# Antibody mutants against a Streptomyces cellulose binding domain-containing protein

The target is a cellulose binding domain-containing protein from Streptomyces, possibly just one domain of it. The binder is an antibody Fv.

Target sequence: MTGLTAGTAYTFAVYARDAAGNRSPRSAPVNITTEDTPGGTCSVVHRATNEWPGGFQGEIVIRNTGTTAVNGWTLAFAFADGQTITNMWGGTPTQTGADVRVAAASYTAGIPAGGSVTVGFIGSKGATNTAPTAFTLNGGTCAAA

Starting Fv: VH: QVQLQQPGTDLVKPGASVKLSCKASGYISSSSNFHWVKQRPGQGLEWIGNIYLLYGETNQNEKFKNKATLTVDKSSSTAYMHLSSLTSEDSAVYYCAIYRFPSTYWGQGTTLTVSS VL: DIVMTQSQKFMSTSVGDRVSVTCKASQNVKNFVAWYQQKPGQSPKALIYSASYRYSGVPDRFTGSGSGTDFTLTISDVQSEDLTEYFCEQLFKFPYTFGGGTKLEIK

Predicted structure:
Amino acid sequence: MTGLTAGTAYTFAVYARDAAGNRSPRSAPVNITTEDTPGGTCSVVHRATNEWPGGFQGEIVIRNTGTTAVNGWTLAFAFADGQTITNMWGGTPTQTGADVRVAAASYTAGIPAGGSVTVGFIGSKGATNTAPTAFTLNGGTCAAA
Amino acid sequence: QVQLQQPGTDLVKPGASVKLSCKASGYISSSSNFHWVKQRPGQGLEWIGNIYLLYGETNQNEKFKNKATLTVDKSSSTAYMHLSSLTSEDSAVYYCAIYRFPSTYWGQGTTLTVSS
Amino acid sequence: DIVMTQSQKFMSTSVGDRVSVTCKASQNVKNFVAWYQQKPGQSPKALIYSASYRYSGVPDRFTGSGSGTDFTLTISDVQSEDLTEYFCEQLFKFPYTFGGGTKLEIK
């Protein structure tokens, strides 16, 4: 009953875009079951921008697809190939095994309506470097690019 | 790096329509948002709306909902704005932009002149 | 719609001075204000986001401050290339809205 209170009034535009939301990459959704599960008000893409033996540089772009600004965020995702984050800018990572949570830096904490922020990092890897595709932002499931 | 490429000028007659383009070059995610902004000579900037590259969803300033129609072509990473029923009030520079911190990208703008 | 007001359309200054451009929002936009510089015939150049953070490559002489409804762009040690026009924009919610602009001129 209460999960739709502050700031969620604008999610209907994202909801209309996510008419096929049962296919969106997911970590845990914000609310577990709605019949027409809307996509989140976020879209996140992760890519390796440079790679070398044992390491890589990553870039994560977090987009606010809602109609009002996001003020403060926590991003969550998981690595598939044992990657670890060794250094990050634009956010503060906490990693437990494969699971990563990124808290916003002060200078990235605001994401304007229809805007985005970028988080960069250096990671370690083995032979494979599969990019994460399932993200949550503040507990809400984000669309993958 | 991303660059947004717009044609420099367009000259059209009153009552006609025009389709302005904004092509992104360089790497751009399919989740990118293209924003359109109008600037009349000697006047401020007005946000027209945005369009999401992946599924073409839009948010539009109510002032422009009957003037501007936004579309995208995913395969060419190009956003389009169709302006209809042109009048002298539509003569302006039209910018496209992608808001991404800490590097926001703006096109050079298309100068549209509506003249008989 | 949120109205962004830049009350001074023109400001006179000299190279080496410190000048402040102000912007007032008609309602609380928290820190979701950006500042732009625009030279004649050019697109806007982004200077400041989230009220106080510089975009990459923007000189340290540009600083932004404020929150809520009152915002300021301060230019210290004004350079000749800074004598141009500045706009604020709120990005708190759609529709985005811009201030009317403030043009810095030589004194």
């Amino acid at each position: 009953m209460t999960g739709l209170t502050a700031g969620t009034a604008y999610t209907f535009a994202v909801y209309a875009r996510d008419a096929a939301g049962n296919r969106s990459p997911r970590s845990a959704p914000v609310n577990i079951t709605t019949e027409d599960t809307p996509g989140g008000t976020c879209s996140v893409v992760h890519r390796a921008t440079n790679e070398w033996p044992g390491g890589f540089q990553g870039e994560i772009v977090i987009r606010n697809t809602g109609t009002t600004a996001v003020n403060g965020w926590t991003l969550a995702f998981a690595f598939a190939d044992g990657q670890t984050i060794t250094n990050m800018w634009g956010g503060t990572p906490t990693q437990t095994g494969a699971d990563v949570r990124v808290a916003a830096a002060s200078y990235t904490a605001g994401i304007p309506a229809g805007g985005s922020v970028t988080v960069g990092f250096i990671g370690s890897k083995g032979a494979t470097n599969t990019a994460p595709t399932a993200f949550t932002l503040n507990g809400g499931t984000c669309a993958a690019a | 790096q991303v660059q947004l490429q717009q044609p420099g000028t367009d000259l059209v007659k009153p009552g006609a329509s025009v389709k302005l383009s904004c092509k992104a070059s360089g790497y751009i995610s399919s989740s990118s948002n293209f924003h359109w902004v109008k600037q009349r000579p000697g006047q401020g900037l007005e946000w027209i709306g945005n369009i999401y590259l992946l599924y073409g969803e839009t948010n539009q300033n109510e002032k422009f909902k009957n003037k501007a129609t936004l579309t995208v072509d995913k395969s060419s990473s190009t956003a389009y704005m169709h302006l209809s029923s042109l009048t002298s009030e539509d003569s302006a520079v039209y910018y496209c932009a992608i808001y991404r911190f800490p590097s926001t990208y703006w096109g050079q703008g298309t100068t549209l002149t509506v003249s008989s | 719609d949120i109205v962004m007001t830049q009350s001074q359309k023109f400001m006179s200054t000299s190279v080496g001075d410190r000048v402040s451009v102000t912007c007032k929002a008609s309602q609380n936009v928290k820190n979701f204000v950006a500042w732009y510089q625009q030279k004649p015939g050019q697109s806007p150049k982004a200077l400041i986001y989230s009220a106080s953070y510089r975009y990459s490559g923007v000189p340290d002489r540009f600083t932004g401050s404020g929150s809520g409804t009152d915002f300021t762009l301060t230019i210290s040690d004004v350079q000749s290339e800074d004598l141009t026009e500045y706009f604020c924009e709120q990005l708190f919610k759609f529709p985005y809205t811009f201030g009317g602009g403030t043009k810095l001129e030589i004194k």

Residues marked HC or LC belong to the antibody's heavy or light chain, and unmarked residues to the target. Numbering is sequential along each chain, not an antibody scheme.

The site spans the target loops at Thr65 to Asn71 and Ser106 to Ala113, plus strands carrying Arg47, Arg63 and Gly114 to Thr118. The LC mainly covers the loops and the HC the strands. Every structure and binding outcome here is a computational prediction, not a measurement.

Each mutant is built on and compared with the baseline, the best design so far.

## 1. LC F32E

LC F32E is predicted to weaken binding. In CDR-L1, LC Phe32 lies against Ala69, Asn71, Gly110, Ile111 and Pro112, bridging both loops. The mutant cannot be placed reliably, but a carboxylate probably suits this uncharged patch less well than a ring. The starting design remains the baseline.

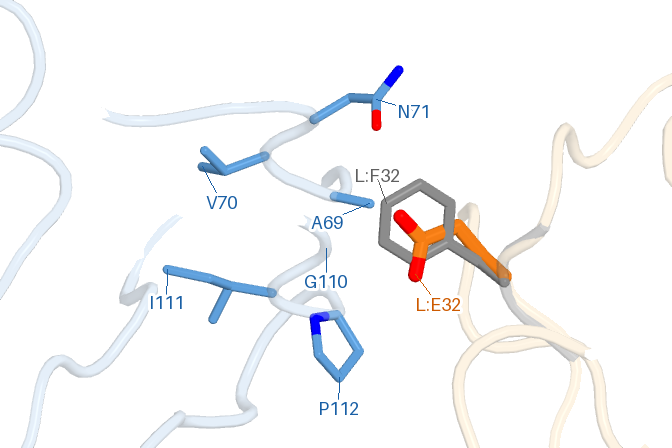
LC F32E overlaid on the baseline pose near Ala69, Asn71, Ile111 and Pro112, with the old side chain gray, the new one orange and target residues blue. Throughout, dashed lines are the polar contacts of just the one model drawn; the text counts only contacts that most of the models share.

## 2. LC K93L and F94L

With LC K93L and F94L together, predicted affinity falls. In the baseline's CDR-L3, LC Lys93 rests on Thr68, while LC Phe94 touches Thr67, Ala113 and Gly114 and forms a backbone hydrogen bond with Thr67. Branched leucines may fit these surfaces poorly, but the mutant's pose is uncertain and neither mutation can be singled out. Both are dropped.

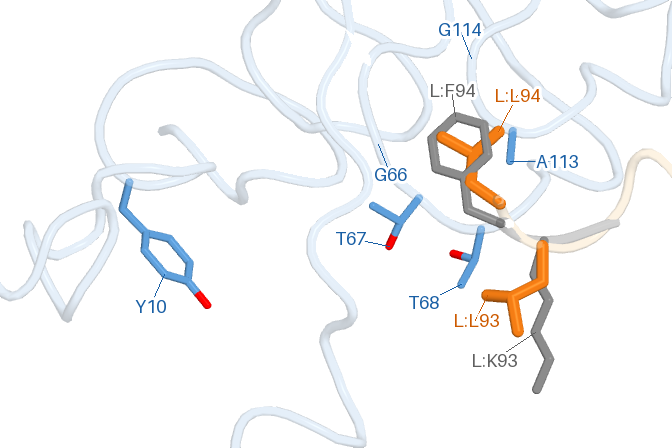
LC K93L and F94L beside Thr67, Thr68, Ala113 and Gly114.

## 3. LC F94T and Y96F

The pair LC F94T and Y96F scores below the baseline. Threonine removes the ring beside Thr67, and phenylalanine lacks the hydroxyl with which LC Tyr96 hydrogen-bonds to the Ala113 backbone. Either loss could matter, and no dependable pose emerges to distinguish them. Neither mutation is kept.

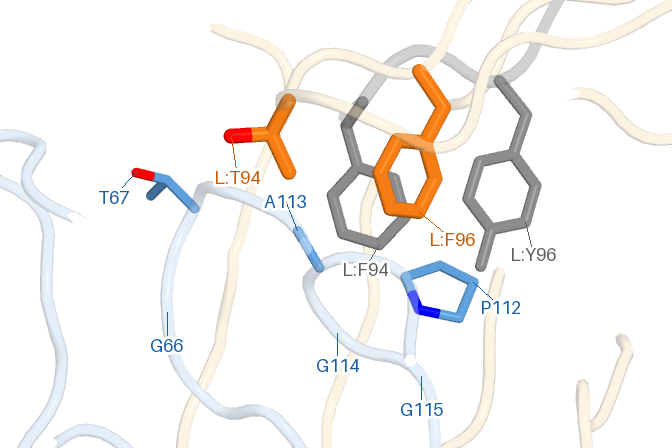
LC F94T and Y96F near Thr67, Pro112, Ala113 and Gly114.

## 4. HC R100E and LC N31S

Combining HC R100E with LC N31S is predicted to strengthen binding greatly. HC Arg100, in CDR-H3, only grazes Val61, Ser116 and Thr118. Glutamate instead forms a salt bridge with Arg63, and the HC Tyr99 backbone gains a hydrogen bond to that arginine. LC Tyr53 loses its packing with Ser106, and LC Phe94 with Gly114.

LC position 31 has no lasting target contact either way. Charge pairing is therefore the likelier cause, though it is not tested alone. Both mutations enter the baseline.

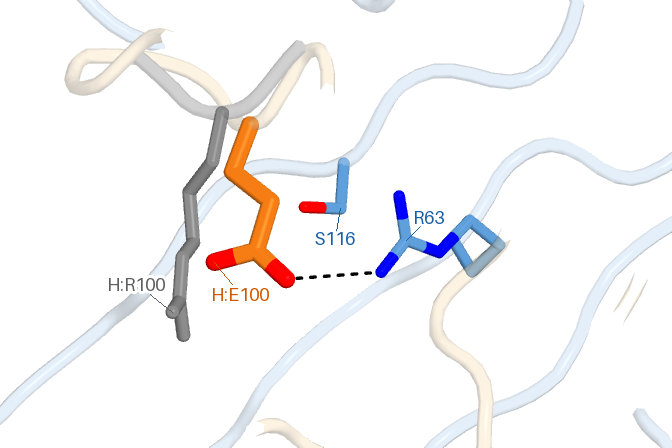
HC R100E with Arg63 and Ser116, the earlier binder overlaid on the mutant's pose.

## 5. LC F94Y

LC F94Y is inferior by the score. Tyrosine keeps the contacts with Thr67 and Ala113 and adds hydrogen bonds to the Ala113 and Gly114 backbone. However, LC Leu91 loses its backbone bond with Ala113, LC Phe32 leaves Ile111, and LC Tyr53 loses its bond to the Ser106 backbone. Accommodating the hydroxyl seems to cost more than it returns, so phenylalanine stays.

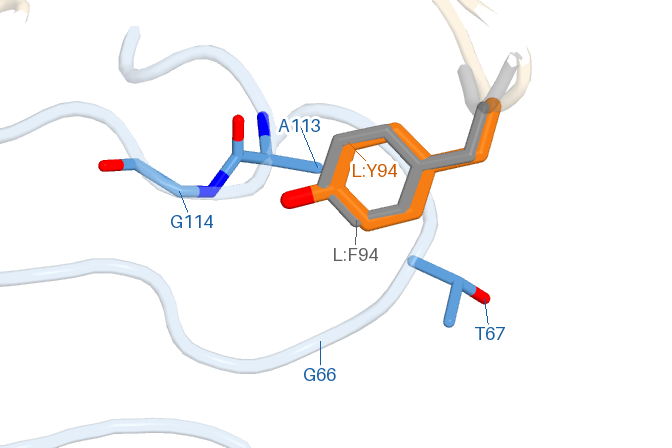
LC F94Y with Thr67, Ala113 and Gly114, the earlier binder overlaid on the mutant's pose.

## 6. LC K93N

Predicted binding is reduced by LC K93N. Asparagine hydrogen-bonds to Thr68, where lysine lay against it. Lysine's long hydrocarbon stem may be worth more here than a polar bond that must compete with water. The baseline stands.

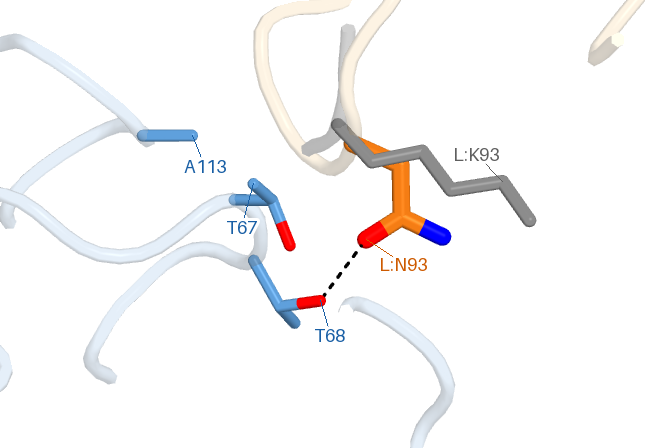
LC K93N near Thr67, Thr68 and Ala113.

## 7. LC K30Y and L91Y

Predicted affinity falls sharply with LC K30Y and L91Y. In the baseline, LC Lys30 touches Asn71, and LC Leu91 sits against Pro112 while bonding backbone to backbone with Ala113. A bulky ring at LC position 91 could crowd that close approach, but the mutant has no trustworthy pose and either tyrosine may be responsible. Both are discarded.

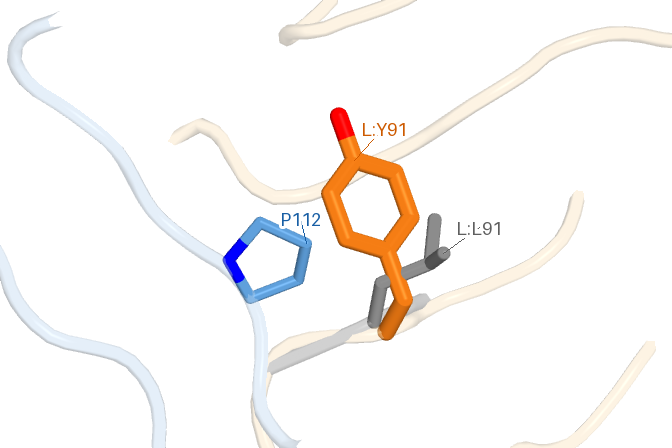
LC L91Y beside Pro112.

## 8. HC S32N

HC S32N scores below the baseline. In CDR-H1, asparagine keeps serine's hydrogen bond to Arg63 and adds packing against it. Yet Arg63 loses its salt bridge with HC Glu100 and its bond to the HC Tyr99 backbone, and HC Ser29 leaves Val61. The larger side chain apparently displaces more valuable partners, and serine is retained.

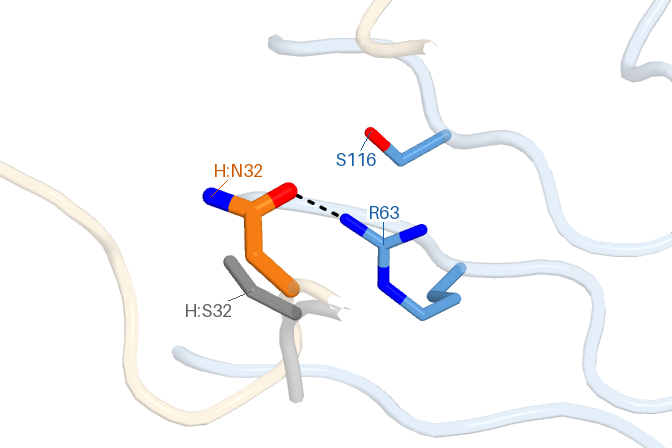
HC S32N with Arg63 and Ser116.

## 9. HC N33Q

The mutation HC N33Q is predicted to weaken binding. HC Asn33 hydrogen-bonds to the Gly114 backbone, whereas glutamine merely rests against that residue. LC Phe94 regains contact with Gly114, but the HC Tyr99 bond to Arg63 and the HC Ser29 contact with Val61 disappear. An extra methylene probably puts the amide out of position. The baseline is unchanged.

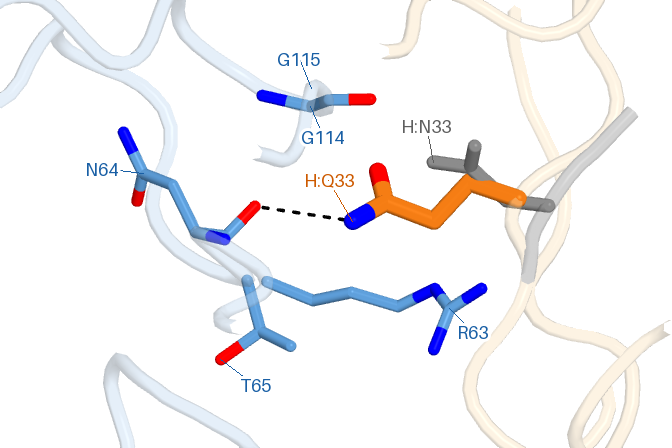
HC N33Q near Arg63, Thr65 and Gly114.

## 10. HC P102F

With HC P102F, predicted affinity rises. The CDR-H3 proline makes no persistent target contact, while phenylalanine reaches Thr118, as neighboring HC Phe101 now does too. The HC Phe101 main chain still bonds to Ser116, though no longer to its backbone, and LC Tyr53 loses its bond to the Ser106 backbone. The gain plausibly comes from covering more of the strand, perhaps helped by freeing the loop from proline's constraint. This mutant becomes the baseline.

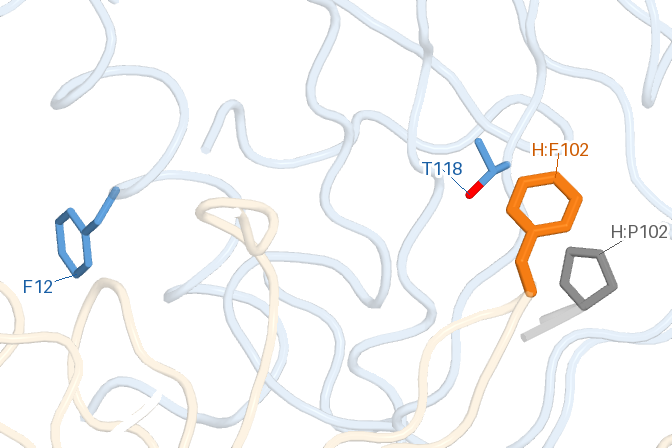
HC P102F with Phe12 and Thr118.

## 11. LC L91R

LC L91R scores far below the baseline, and its pose is unresolved. Arginine puts a long, charged side chain where leucine meets Pro112 and bonds through its backbone with Ala113. Together with the earlier mutant containing LC L91Y, this suggests a spot suited to a moderately sized nonpolar residue. Leucine stays.

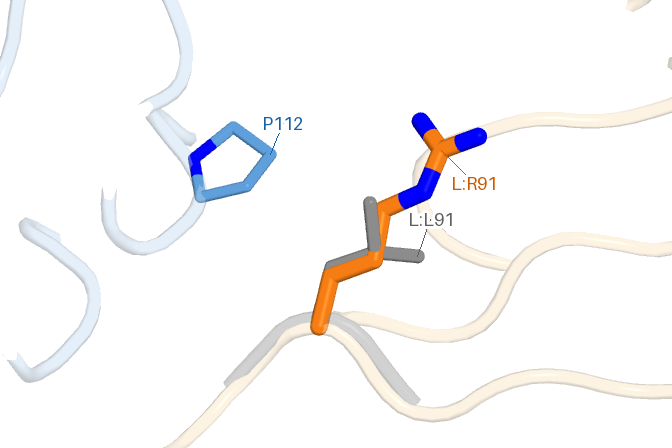
LC L91R overlaid on the baseline pose beside Pro112.

## 12. LC Y96R

Predicted binding is greatly reduced by LC Y96R. Arginine preserves the hydrogen bond to the Ala113 backbone but not tyrosine's packing there. The binder shifts, breaking HC Tyr99's bond to Arg63 and HC Phe101's bond to Ser116 and packing with Thr118. The hydrogen bond alone seems insufficient without a ring to steady the arrangement. The mutation is dropped.

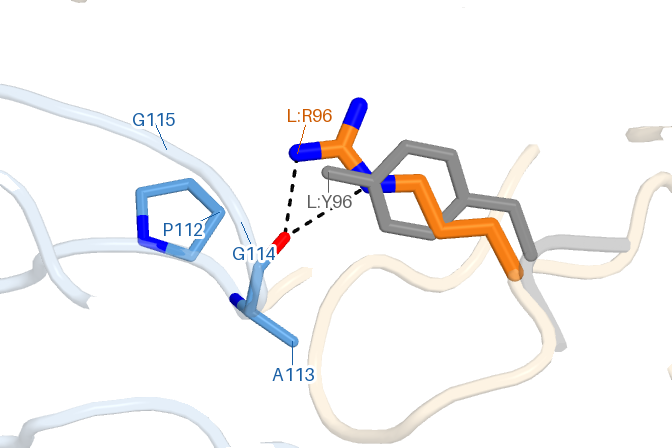
LC Y96R near Pro112, Ala113 and Gly114.

## 13. LC F92Y

LC F92Y is superior by the score. Tyrosine retains phenylalanine's packing and backbone bond with Ala69, and also lies against Thr68. Elsewhere, HC Phe101 gains contact with Tyr15 and HC Ser29 leaves Val61. No hydrogen bond appears for the added hydroxyl, so broader packing is the more plausible explanation. The mutation joins the baseline.

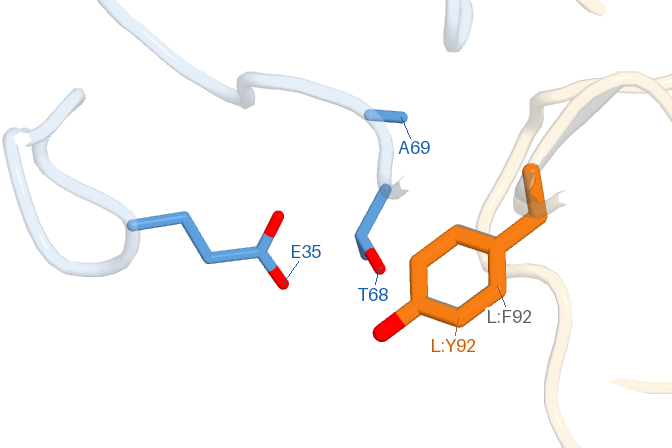
LC F92Y with Glu35, Thr68 and Ala69, the earlier binder overlaid on the mutant's pose.

## 14. LC F94I

LC F94I is predicted to weaken binding markedly. Isoleucine keeps the Thr67 backbone bond and the Ala113 contact, but stops packing against Thr67, and the pose moves. HC Asn50 and HC Tyr52 gain bonds to the Gly114 backbone and HC Tyr55 reaches Ala145. Meanwhile HC Tyr27 leaves Arg47, and HC Ser31 and HC Ser32 lose their bonds to Arg63.

Since the leucine, threonine and tyrosine mutants also score lower, the first two with accompanying mutations, a flat ring without a hydroxyl appears to fit best. Phenylalanine remains.

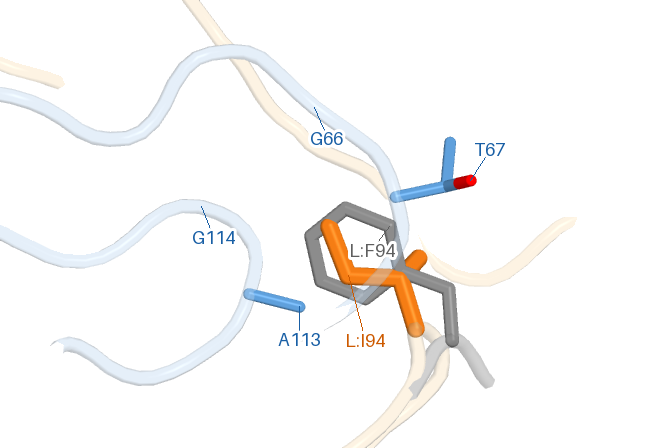
LC F94I beside Thr67, Ala113 and Gly114.

## 15. HC E100N and LC S56R

Together, HC E100N and LC S56R are far inferior by the score. Neutral asparagine loses glutamate's salt bridge with Arg63 and hydrogen bond to Ser116. HC Ser32 and HC Tyr99 also release Arg63, and HC Phe101 leaves Tyr15, although LC Tyr53 regains the Ser106 backbone and LC Phe94 regains Gly114.

In CDR-L2, LC Ser56 only brushes Tyr10, Val14, Arg17 and Asp18, and arginine finds no stable partner. The lost acid is the likelier cause, though the effects are not separated. Neither mutation is carried forward.

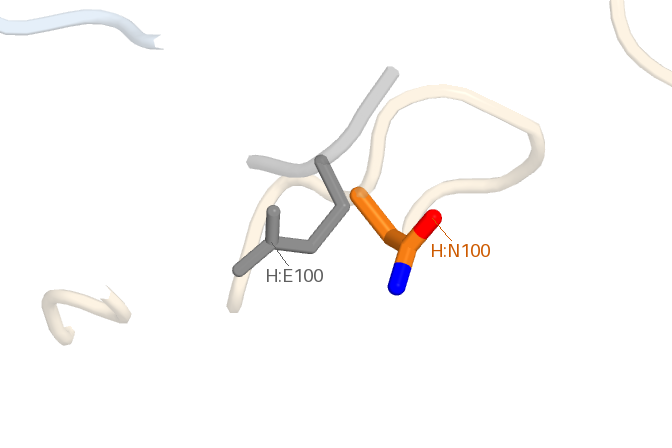
HC E100N, the earlier binder overlaid on the mutant's pose, with no target residue close enough to be drawn.

## The resulting design

The best design is mutant 13, carrying HC R100E, HC P102F, LC N31S and LC F92Y. It scores far above the starting Fv, and its interface is predicted with confidence.

Final Fv: VH: QVQLQQPGTDLVKPGASVKLSCKASGYISSSSNFHWVKQRPGQGLEWIGNIYLLYGETNQNEKFKNKATLTVDKSSSTAYMHLSSLTSEDSAVYYCAIYEFFSTYWGQGTTLTVSS VL: DIVMTQSQKFMSTSVGDRVSVTCKASQNVKSFVAWYQQKPGQSPKALIYSASYRYSGVPDRFTGSGSGTDFTLTISDVQSEDLTEYFCEQLYKFPYTFGGGTKLEIK

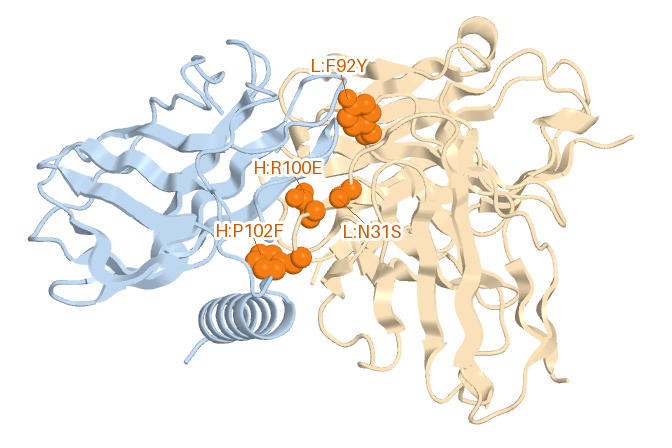
The whole final complex, with the target pale blue, the binder pale orange and side chains that differ from the start as orange spheres.

## What the predictions favor

Around Arg63, the predictions favor an acid at HC Glu100, supported by a small hydrogen-bonding side chain at HC Ser32 and the backbones of HC Ser31 and HC Tyr99. A short amide at HC Asn33 suits the Gly114 backbone. Aromatic rings at HC Phe101 and HC Phe102 cover Thr118 and, in the final model, Tyr15.

Across the two target loops, they favor nonpolar side chains at LC Phe32 and LC Leu91 against Pro112. LC Tyr92 and the long LC Lys93 cover Thr68, an unsubstituted ring at LC Phe94 fits Thr67 and Ala113, and LC Tyr96 supplies both packing and a hydrogen bond at Ala113.

They disfavor charged replacements at LC positions 32, 91 and 96, any tested replacement of LC Phe94, and larger side chains at HC positions 32 and 33. An added hydrogen bond is best avoided when it costs existing packing or disturbs the backbone bonds nearby.